# Antibody Fv replacements against 6-phosphogluconolactonase

The target was 6-phosphogluconolactonase from Gammaproteobacteria: MKQTVYTASPESQQIHVWSLEADGKLTLVQVVDAPGQVQPMVVSPNKEFLYVGVRPEFRVLAYRITPDNGALTFAGEAALPGSPTHISTDRHGRFVFSASYNQGCVSVTPLHDGLPGENHHRGGRAGRLPLGQYLPG

The starting Fv, numbered sequentially along each chain, was: VH: QITLKESGPTLVKPTQTLTLTCTFSGFSDETEFVRDSWIRQPPGKALEWLASIYDLGPGKNNPSLKSRLTVTKDTSKNQVVLTMTNMDPVDTATYYCARRDGKARFSRPLEVWGQGTLVTVSS VL: DIQMTQSPSSLSTSVGDRVTITCRASQGVFHFVAWYQQKPGKAPKLLIYAADNQASGVASRFSGSGSGTDFTFTISSLQPEDVATYFCQQHSTETWTFGQGTKLEIK

A model of the two together, with the target as the first chain:
């Protein structure tokens, strides 16, 4: 059974999509050129989207995942108030949360059918949203 | 430093299958993310991307021609091969192979081109 | 498919003049537009990539700008050897598409 693996290279500004073969070999499916340095990534709970944080223009990007091979198609974006160092989603795929060490803030981006809407910034180091409520998968 | 050369027939008949070979020669700083591509240009018209291939992955075909195209790469022979089925007079064009530099980590398409080969499709 | 529309389709101007060619994408391509020069009987040559980066060995008179859907290619002072056809290309998606070309001539 094949699995899809997503890796990012902030220096090259690329997301690499791989198929993991049963013997552990990686076969390159896609090279995606992102409009910035990619750092954090998270797959939506229903596995329909990949969300990525980019800089120096701080954004969260949404890529639709093709079910058969894991290939990515750009689907939407939202601005972020700070450089995303970590992102996560809620269990039901209604929000993307981002944390920024450099700007000392957290933010919430609502999702509408998996697509990002207007971001809600929480300023300062005492942000009101739970920092680090990251749920893998 | 690296050079590309297209080879294959210059005249094919309608319905025949075209096979073109791109041969790489010279010194190259190769990486696994080199993208080798076939591009064609009908006389007096725009360039059209046909297919690409990476060393570690299957080929990618232009969706409008997907069922007609097969691209393969043999790194031991320094060759990339395009096969295009069911040729038609509208497929008459100059066919180029081109390479995206594998060491470039930013979007830098089609940095190196072959000289091109004109393929004429007529009875 | 992302369509790339170039303007003008042809241009005749004098040595030393500033040349401007535009390219518009049918949807957003971020900064992922390249510009090529093609002389008759020759393969295209990459001049500009990612909107505003010069390819290696390209003369400083060639430049590019733009983001999103609107892109501009500029030759700051036209030289006789710049007579050619120029193409834009989006490289935002794996399905690369090209503009129809702009033929540049000297009066």
């Amino acid at each position: 059974m094949k699995q899809t693996v997503y890796t990012a290279s902030p220096e090259s500004q690329q997301i690499h999509v791989w198929s993991l073969e049963a013997d552990g070999k990686l076969t390159l499916v896609q090279v995606v050129d992102a409009p910035g340095q990619v750092q954090p990534m998270v797959v939506s709970p229903n596995k329909e989207f990949l969300y990525v944080g980019v800089r120096p223009e701080f954004r969260v990007l949404a890529y639709r995942i093709t079910p058969d091979n894991g290939a990515l198609t750009f689907a939407g974006e939202a601005a972020l108030p700070g450089s995303p160092t970590h992102i996560s989603t809620d269990r039901h795929g209604r929000f993307v949360f981002s944390a920024s060490y450099n700007q000392g803030c957290v933010s919430v981006t609502p999702l509408h059918d998996g697509l990002p809407g207007e971001n809600h910034h929480r300023g300062g180091r005492a942000g009101r949203l739970p920092l680090g409520q990251y749920l893998p998968g | 430093q690296i050079t590309l050369k297209e080879s294959g027939p210059t005249l094919v008949k309608p319905t025949q299958t075209l096979t073109l070979t791109c041969t790489f020669s010279g010194f190259s700083d190769e990486t696994e993310f080199v993208r080798d591509s076939w591009i064609r240009q009908p006389p007096g018209k725009a360039l059209e991307w046909l297919a690409s291939i990476y060393d570690l992955g299957p080929g990618k075909n232009n969706p409008s021609l997907k069922s007609r195209l097969t691209v393969t790469k043999d790194t031991s022979k320094n060759q990339v091969v395009l096969t295009m089925t069911n040729m038609d007079p509208v497929d008459t064009a100059t066919y180029y192979c081109a390479r995206r530099d594998g060491k470039a980590r930013f979007s830098r398409p089609l940095e190196v081109w072959g000289q091109g080969t004109l393929v004429t499709v007529s009875s | 498919d992302i369509q790339m529309t170039q303007s003008p389709s042809s241009l005749s101007t004098s040595v030393g003049d500033r040349v401007t060619i535009t390219c518009r994408a049918s949807q957003g391509v971020f900064h992922f537009v390249a510009w090529y020069q093609q002389k008759p009987g020759k393969a295209p040559k990459l001049l500009i990539y990612a909107a505003d980066n010069q390819a290696s060995g390209v003369a400083s008179r060639f430049s590019g700008s733009g983001s999103g859907t609107d892109f501009t290619f500029t030759i700051s002072s036209l030289q006789p050897e710049d007579v050619a056809t120029y193409f834009c290309q989006q490289h935002s998606t794996e399905t690369w598409t090209f503009g129809q070309g702009t033929k540049l001539e000297i009066k």

Nothing here was measured; every structure and every effect on binding was predicted.

## 1. Heavy Y54Q, heavy L56P and light T93I

In CDR-H2, heavy Y54 rested against target L28 and V31, while heavy L56 touched target W18 and shared a backbone hydrogen bond with target L28. Light T93, in CDR-L3, had no steady contact.

My read on these replacements was a probable large loss in affinity. No reliable pose emerged, and the starting design remained the reference. Proline restricts the backbone and cannot donate a hydrogen bond, so it may have disrupted CDR-H2, but its effect was not isolated.

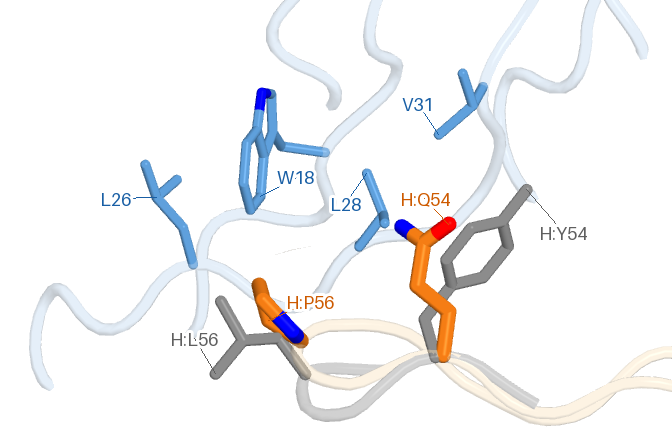
Heavy Y54Q and L56P are overlaid on the earlier pose near target W18, L26, L28 and V31, with old side chains gray, new ones orange and target residues blue. Only one of the repeated predictions is pictured each time, with dashes for its possible hydrogen bonds; the text follows the consensus of the predictions, so the two can differ.

## 2. Heavy G102L

Heavy G102, in CDR-H3, made no lasting contact with the target.

The predicted consequence of leucine here was much worse binding. The candidate could not be placed with confidence, so contacts offered no explanation. The loop may have needed glycine's flexibility or small size.

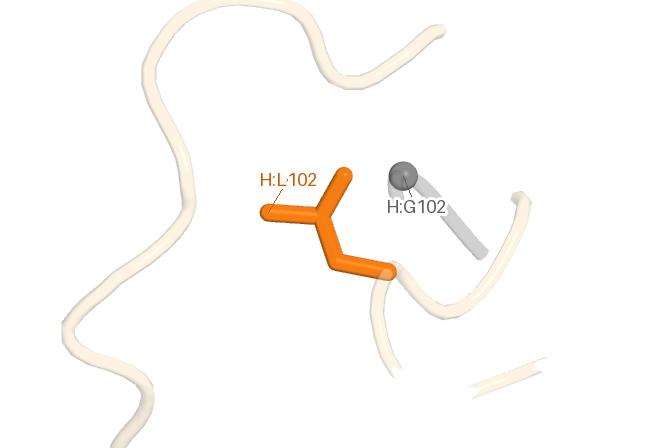
Heavy G102L is overlaid on the earlier pose, with no target residue near enough to draw.

## 3. Heavy P58Y

Heavy P58, in CDR-H2, only grazed target T27 and L28.

In the P58Y candidate, modelled recognition of the target was far poorer. There was no dependable pose to show why tyrosine fared so badly.

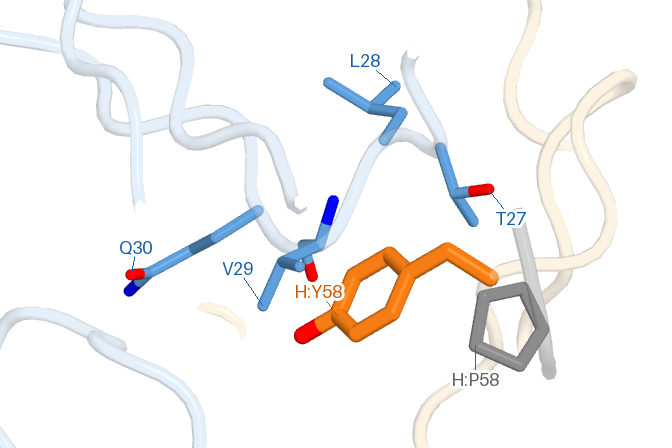
Heavy P58Y is overlaid on the earlier pose beside target T27, L28, V29 and Q30.

## 4. Heavy P58L

The same proline, at the fringe of target T27 and L28, became leucine.

I read P58L as a probable gain in affinity, and the candidate became the reference. Leucine lay along target L28, V29 and Q30. The pose shifted, bringing heavy E32 against target H16, heavy F33 against target V31 and heavy R100 more snugly against target D33.

Target L28 lost its contact with heavy Y54 and its backbone hydrogen bond with heavy L56, and light F30 left target P35. Covering the target's L28–Q30 stretch with a hydrophobic side chain probably outweighed these losses.

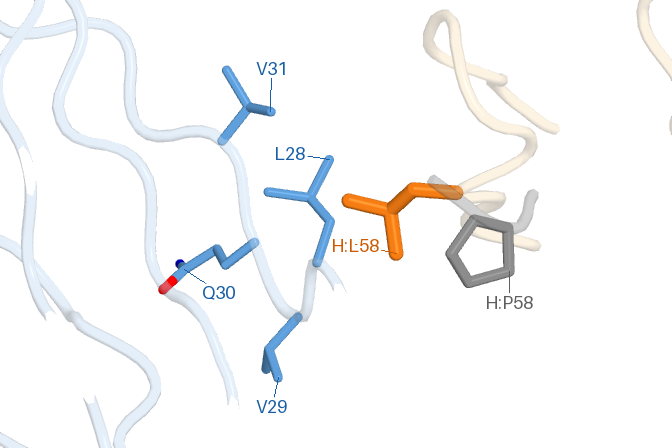
Heavy P58L is shown with target L28, V29, Q30 and V31, the old binder overlaid on the new pose.

## 5. Heavy E32L

Heavy E32, in CDR-H1, hydrogen-bonded to target S9 and leaned on target H16.

With E32L, binding was predicted to hold, and the reference stayed. Leucine touched target S9 and made a backbone hydrogen bond to target S12, while heavy R100 fitted less closely against target D33. The new contacts may have roughly offset those lost.

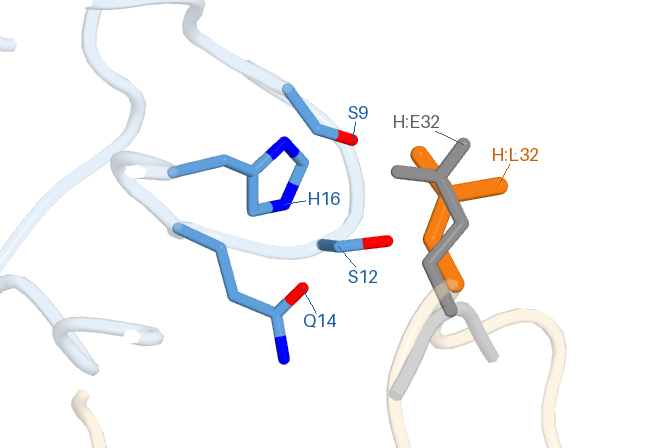
Heavy E32L is shown with target S9, S12, Q14 and H16.

## 6. Heavy R100H

Heavy R100, in CDR-H3, lay against target D33 and formed a salt bridge with it.

In the R100H candidate, computed recognition was intact, and the reference was kept. Histidine had no steady contact. In a shifted pose, heavy Y54 hydrogen-bonded to target D33, heavy L56 reached target H16, and heavy F33 traded target H16 and W18 for S12. This rearrangement may have compensated for the salt bridge.

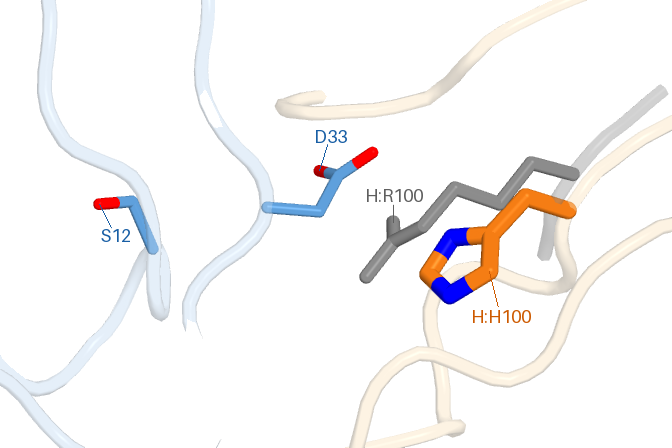
Heavy R100H is shown with target S12 and D33.

## 7. Light F30T

Light F30, in CDR-L1, sat against target F74 and A75.

My read on F30T was a probable steep drop in affinity. Threonine still touched target F74 but not A75. Heavy E32 also left target H16, and heavy R100 loosened against target D33. A small, polar side chain probably covered this hydrophobic patch much less well than a ring.

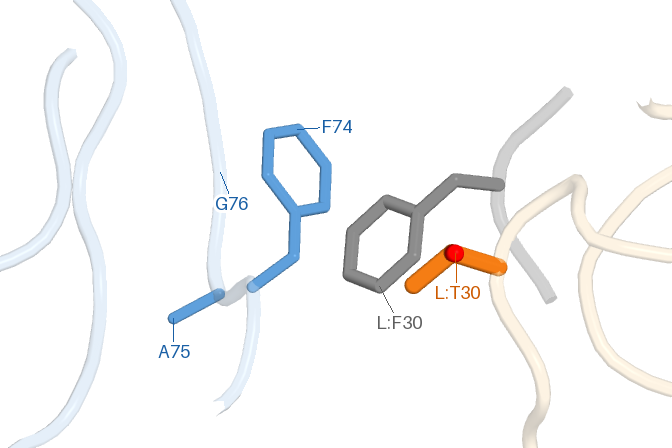
Light F30T is shown with target F74, A75 and G76.

## 8. Heavy R100S

Heavy R100, the salt-bridge partner of target D33, became serine.

The computed consequence was that binding held, leaving the reference unchanged. Serine made no stable contact. The pose moved, bringing light F30 and H31 onto target P35 and light F32 onto target D33, while heavy F33 left target V31. Together with histidine, this suggested that the salt bridge was dispensable when the Fv could resettle.

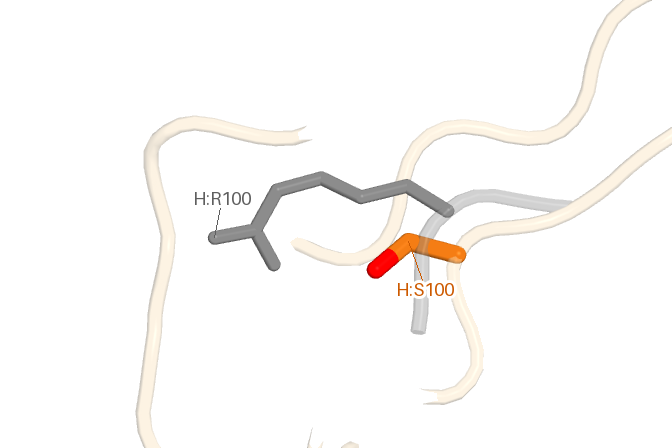
Heavy R100S is shown with the old binder overlaid on the new pose and no target residue in drawing range.

## 9. Heavy R100K, heavy F106G and light S92F

In CDR-H3, heavy R100 paired with target D33 and heavy F106 touched target P35. Light S92, in CDR-L3, had no regular partner on the target.

In this candidate, predicted recognition was better, and all three replacements entered the reference. Neither heavy K100 nor G106 held a steady contact, but light F92 met target F74. As the pose shifted, light F30 gained target P35, R59 and E77 and left A75, while light F32 left target F74.

Better aromatic coverage around target P35 and F74 was a plausible cause, although no single replacement could be credited.

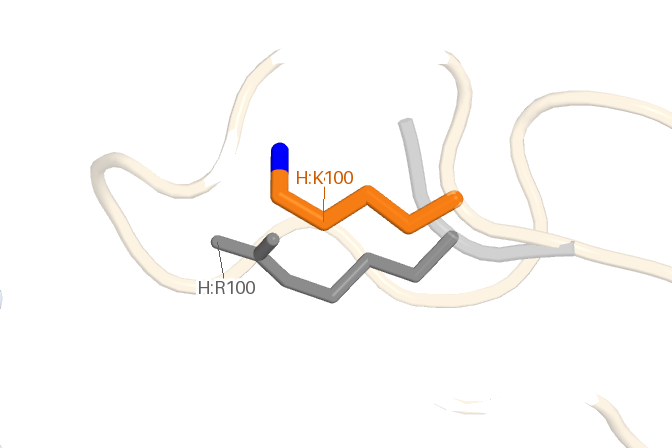
Heavy R100K is shown with the old binder overlaid on the new pose and no target residue close enough to draw.

## 10. Heavy L56P, heavy G102L and light T93I

Heavy L56 rested on target W18 and L28; heavy G102 and light T93 had no persistent contacts.

I read this combination as a probable large loss in affinity. No trustworthy pose was found. Heavy G102L had been damaging alone in the starting design and may have been enough here, leaving the cost of the other replacements unknown.

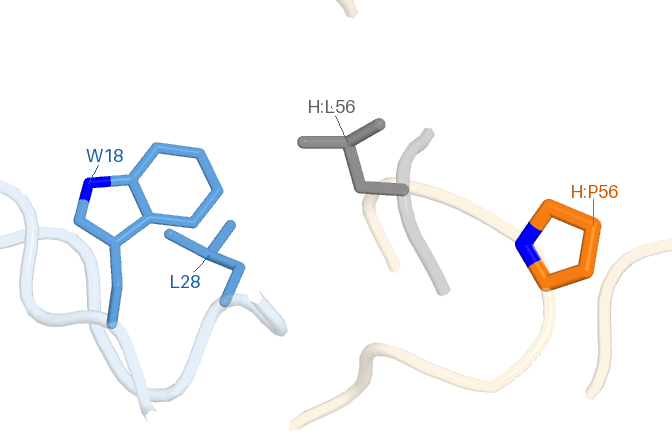
Heavy L56P is overlaid on the earlier pose beside target W18 and L28.

## 11. Heavy L58F

Heavy L58 covered target L28, V29 and Q30.

With L58F, binding was expected to stay about level, so the reference kept leucine. Phenylalanine touched target T27 and V29 and formed a backbone-to-backbone hydrogen bond with target L28. Heavy Y54 gained target L28 and heavy A104 gained target S12, but heavy L56 lost target W18 and L28. The ring apparently redistributed contacts without net benefit, so bulk alone was unlikely to explain the earlier tyrosine result.

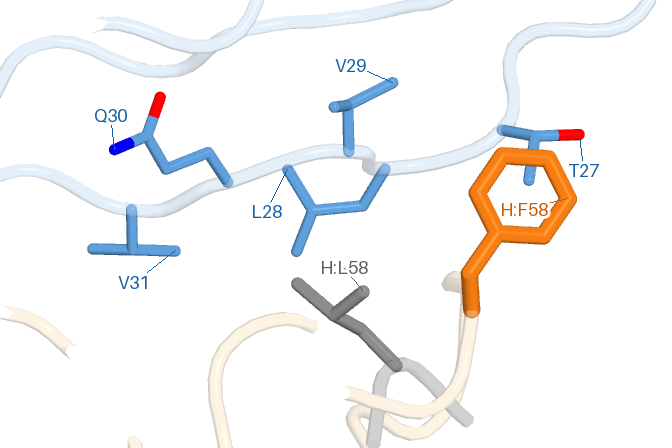
Heavy L58F is shown with target T27 through V31.

## 12. Heavy Y54Q, L58Y and A104S

Heavy Y54 touched target V31, and heavy L58 lay along target L28–Q30. Heavy A104, in CDR-H3, had no steady contact.

In this candidate, modelled recognition was poorer. Heavy Q54 met target Q30 and hydrogen-bonded to the backbone of target V31. Heavy Y58 touched target V29, Q30 and A71, and heavy S104 brushed target Q14.

The shifted pose separated heavy L56 from target W18, heavy K60 from the target V29 backbone and light E94 from target Q30. Those losses may have outweighed the gains, though the blame could not be assigned to one replacement.

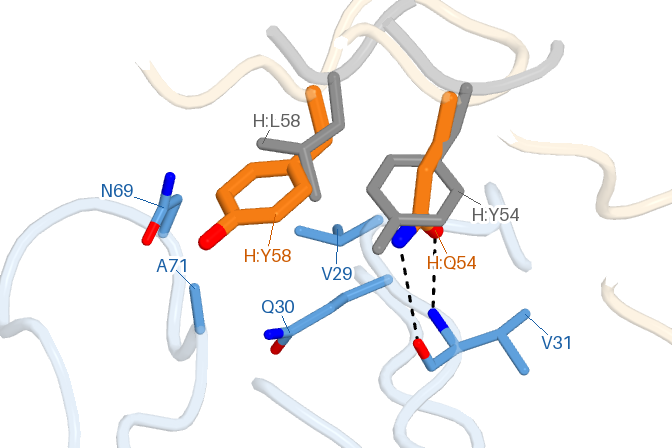
Heavy L58Y and Y54Q are shown with target V29, Q30, V31, N69 and A71, the old binder overlaid on the new pose.

## 13. Heavy D55V

Heavy D55, in CDR-H2, did not consistently touch the target.

The predicted consequence of D55V was worse binding. Valine found no steady partner either. Heavy G106 gained a backbone hydrogen bond with target S12, and light F32 left target D33. These changes did not clearly explain the result; aspartate may have supported the loop's shape.

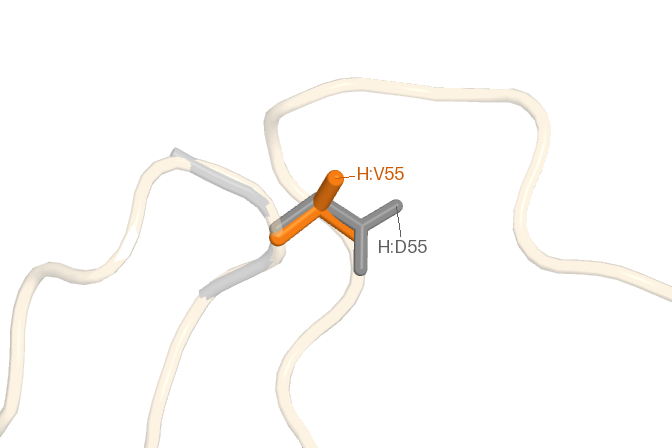
Heavy D55V is shown with no target residue near enough to draw.

## 14. Light F32M

Light F32, in CDR-L1, lay across target D33, A34 and P35.

In the F32M candidate, computed recognition was better, and it became the reference. Methionine touched the same residues, while heavy K60 lost its hydrogen bond to the target V29 backbone. The contacts alone did not explain the gain, but a flexible side chain may have followed this surface more closely than a rigid ring.

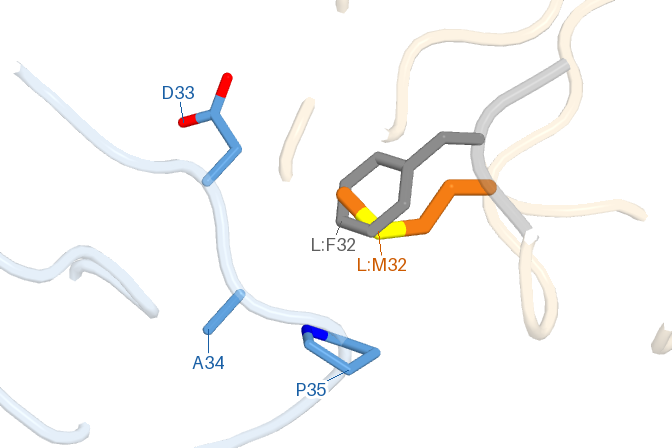
Light F32M is shown with target D33, A34 and P35.

## 15. Heavy Y54L

Heavy Y54 leaned on target V31.

My read on Y54L was a probable loss in affinity. Leucine still reached target V31, so no missing contact accounted for it. Tyrosine's broad ring may have covered the valine better or helped to brace CDR-H2.

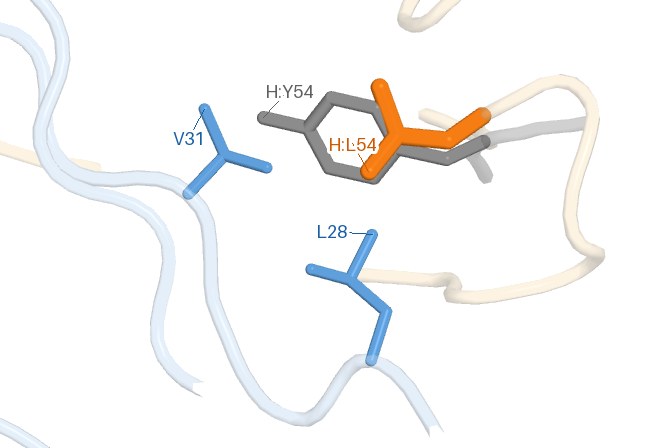
Heavy Y54L is shown with target L28 and V31.

## 16. Heavy L58M

Heavy L58, resting along target L28, V29 and Q30, became methionine.

The modelled consequence was that binding held, and the reference retained leucine. Methionine touched the same residues, probably because it offered a similar hydrophobic surface.

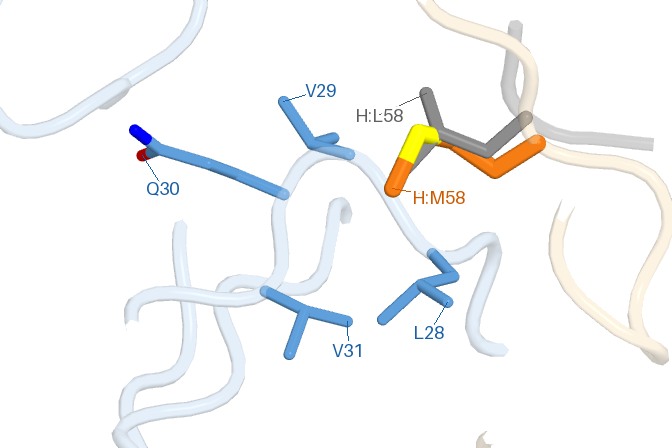
Heavy L58M is shown with target L28, V29, Q30 and V31.

## 17. Heavy F33L, heavy L56I and light E94W

Heavy F33, in CDR-H1, nestled among target H16, W18, L28 and V31, and heavy L56 touched target W18 and L28. Light E94, in CDR-L3, lay against target Q30 and hydrogen-bonded to it.

In this candidate, predicted recognition was far poorer. No convincing pose emerged. Removing the ring, moving the leucine's branch point or putting bulky tryptophan at a polar contact could each have contributed.

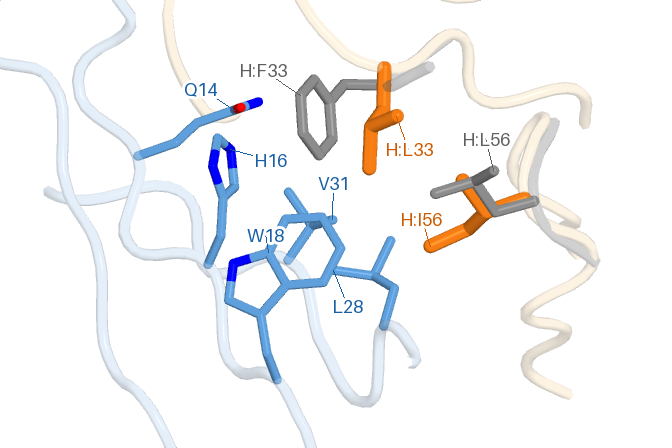
Heavy F33L and L56I are overlaid on the earlier pose with target Q14, H16, W18, L28 and V31.

## The final design

Candidate 14 was the best overall, with far better predicted binding than the start and a confidently modelled interface. It carried heavy P58L, R100K and F106G, and light F32M and S92F.

Its sequence was: VH: QITLKESGPTLVKPTQTLTLTCTFSGFSDETEFVRDSWIRQPPGKALEWLASIYDLGLGKNNPSLKSRLTVTKDTSKNQVVLTMTNMDPVDTATYYCARKDGKARGSRPLEVWGQGTLVTVSS VL: DIQMTQSPSSLSTSVGDRVTITCRASQGVFHMVAWYQQKPGKAPKLLIYAADNQASGVASRFSGSGSGTDFTFTISSLQPEDVATYFCQQHFTETWTFGQGTKLEIK

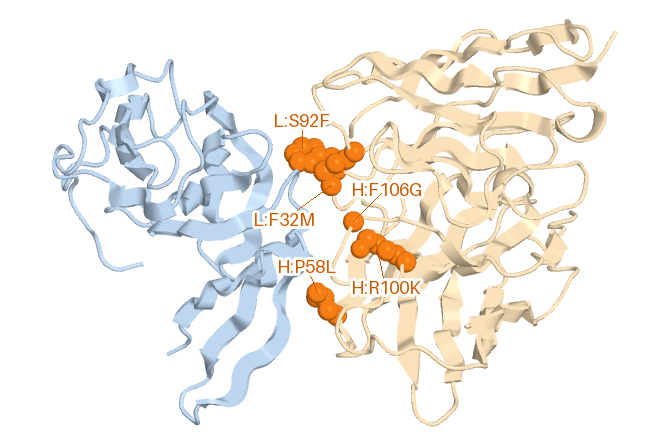
The whole final complex is shown with the target pale blue, the binder pale orange and side chains that differ from the start as orange spheres.

## What this target wants from a binder

The predictions favored hydrophobic coverage of two patches. On the first, heavy F33, Y54, L56 and L58 covered target H16, W18 and L28–V31. Leucine improved on proline at heavy 58, with methionine and phenylalanine about as good as leucine. Tyrosine was preferred to leucine at heavy 54. Light E94 added a hydrogen bond to target Q30, although it, like heavy F33 and L56, was never replaced alone.

On the second patch, around target D33–P35 and F74, the predictions favored an aromatic ring at light 30 and flexible methionine at light 32. Light H31 touched target P35, and light F92, which arrived in a favorable combination, touched target F74. Heavy K100 formed a salt bridge with target D33 in the final model, but histidine and serine had matched arginine there, so the charge appeared optional.

The predictions disfavored threonine at light 30, tyrosine at heavy 58 and both combinations containing proline at heavy 56. They also favored keeping heavy D55 and G102, where hydrophobic replacements were costly even though neither residue steadily touched the target.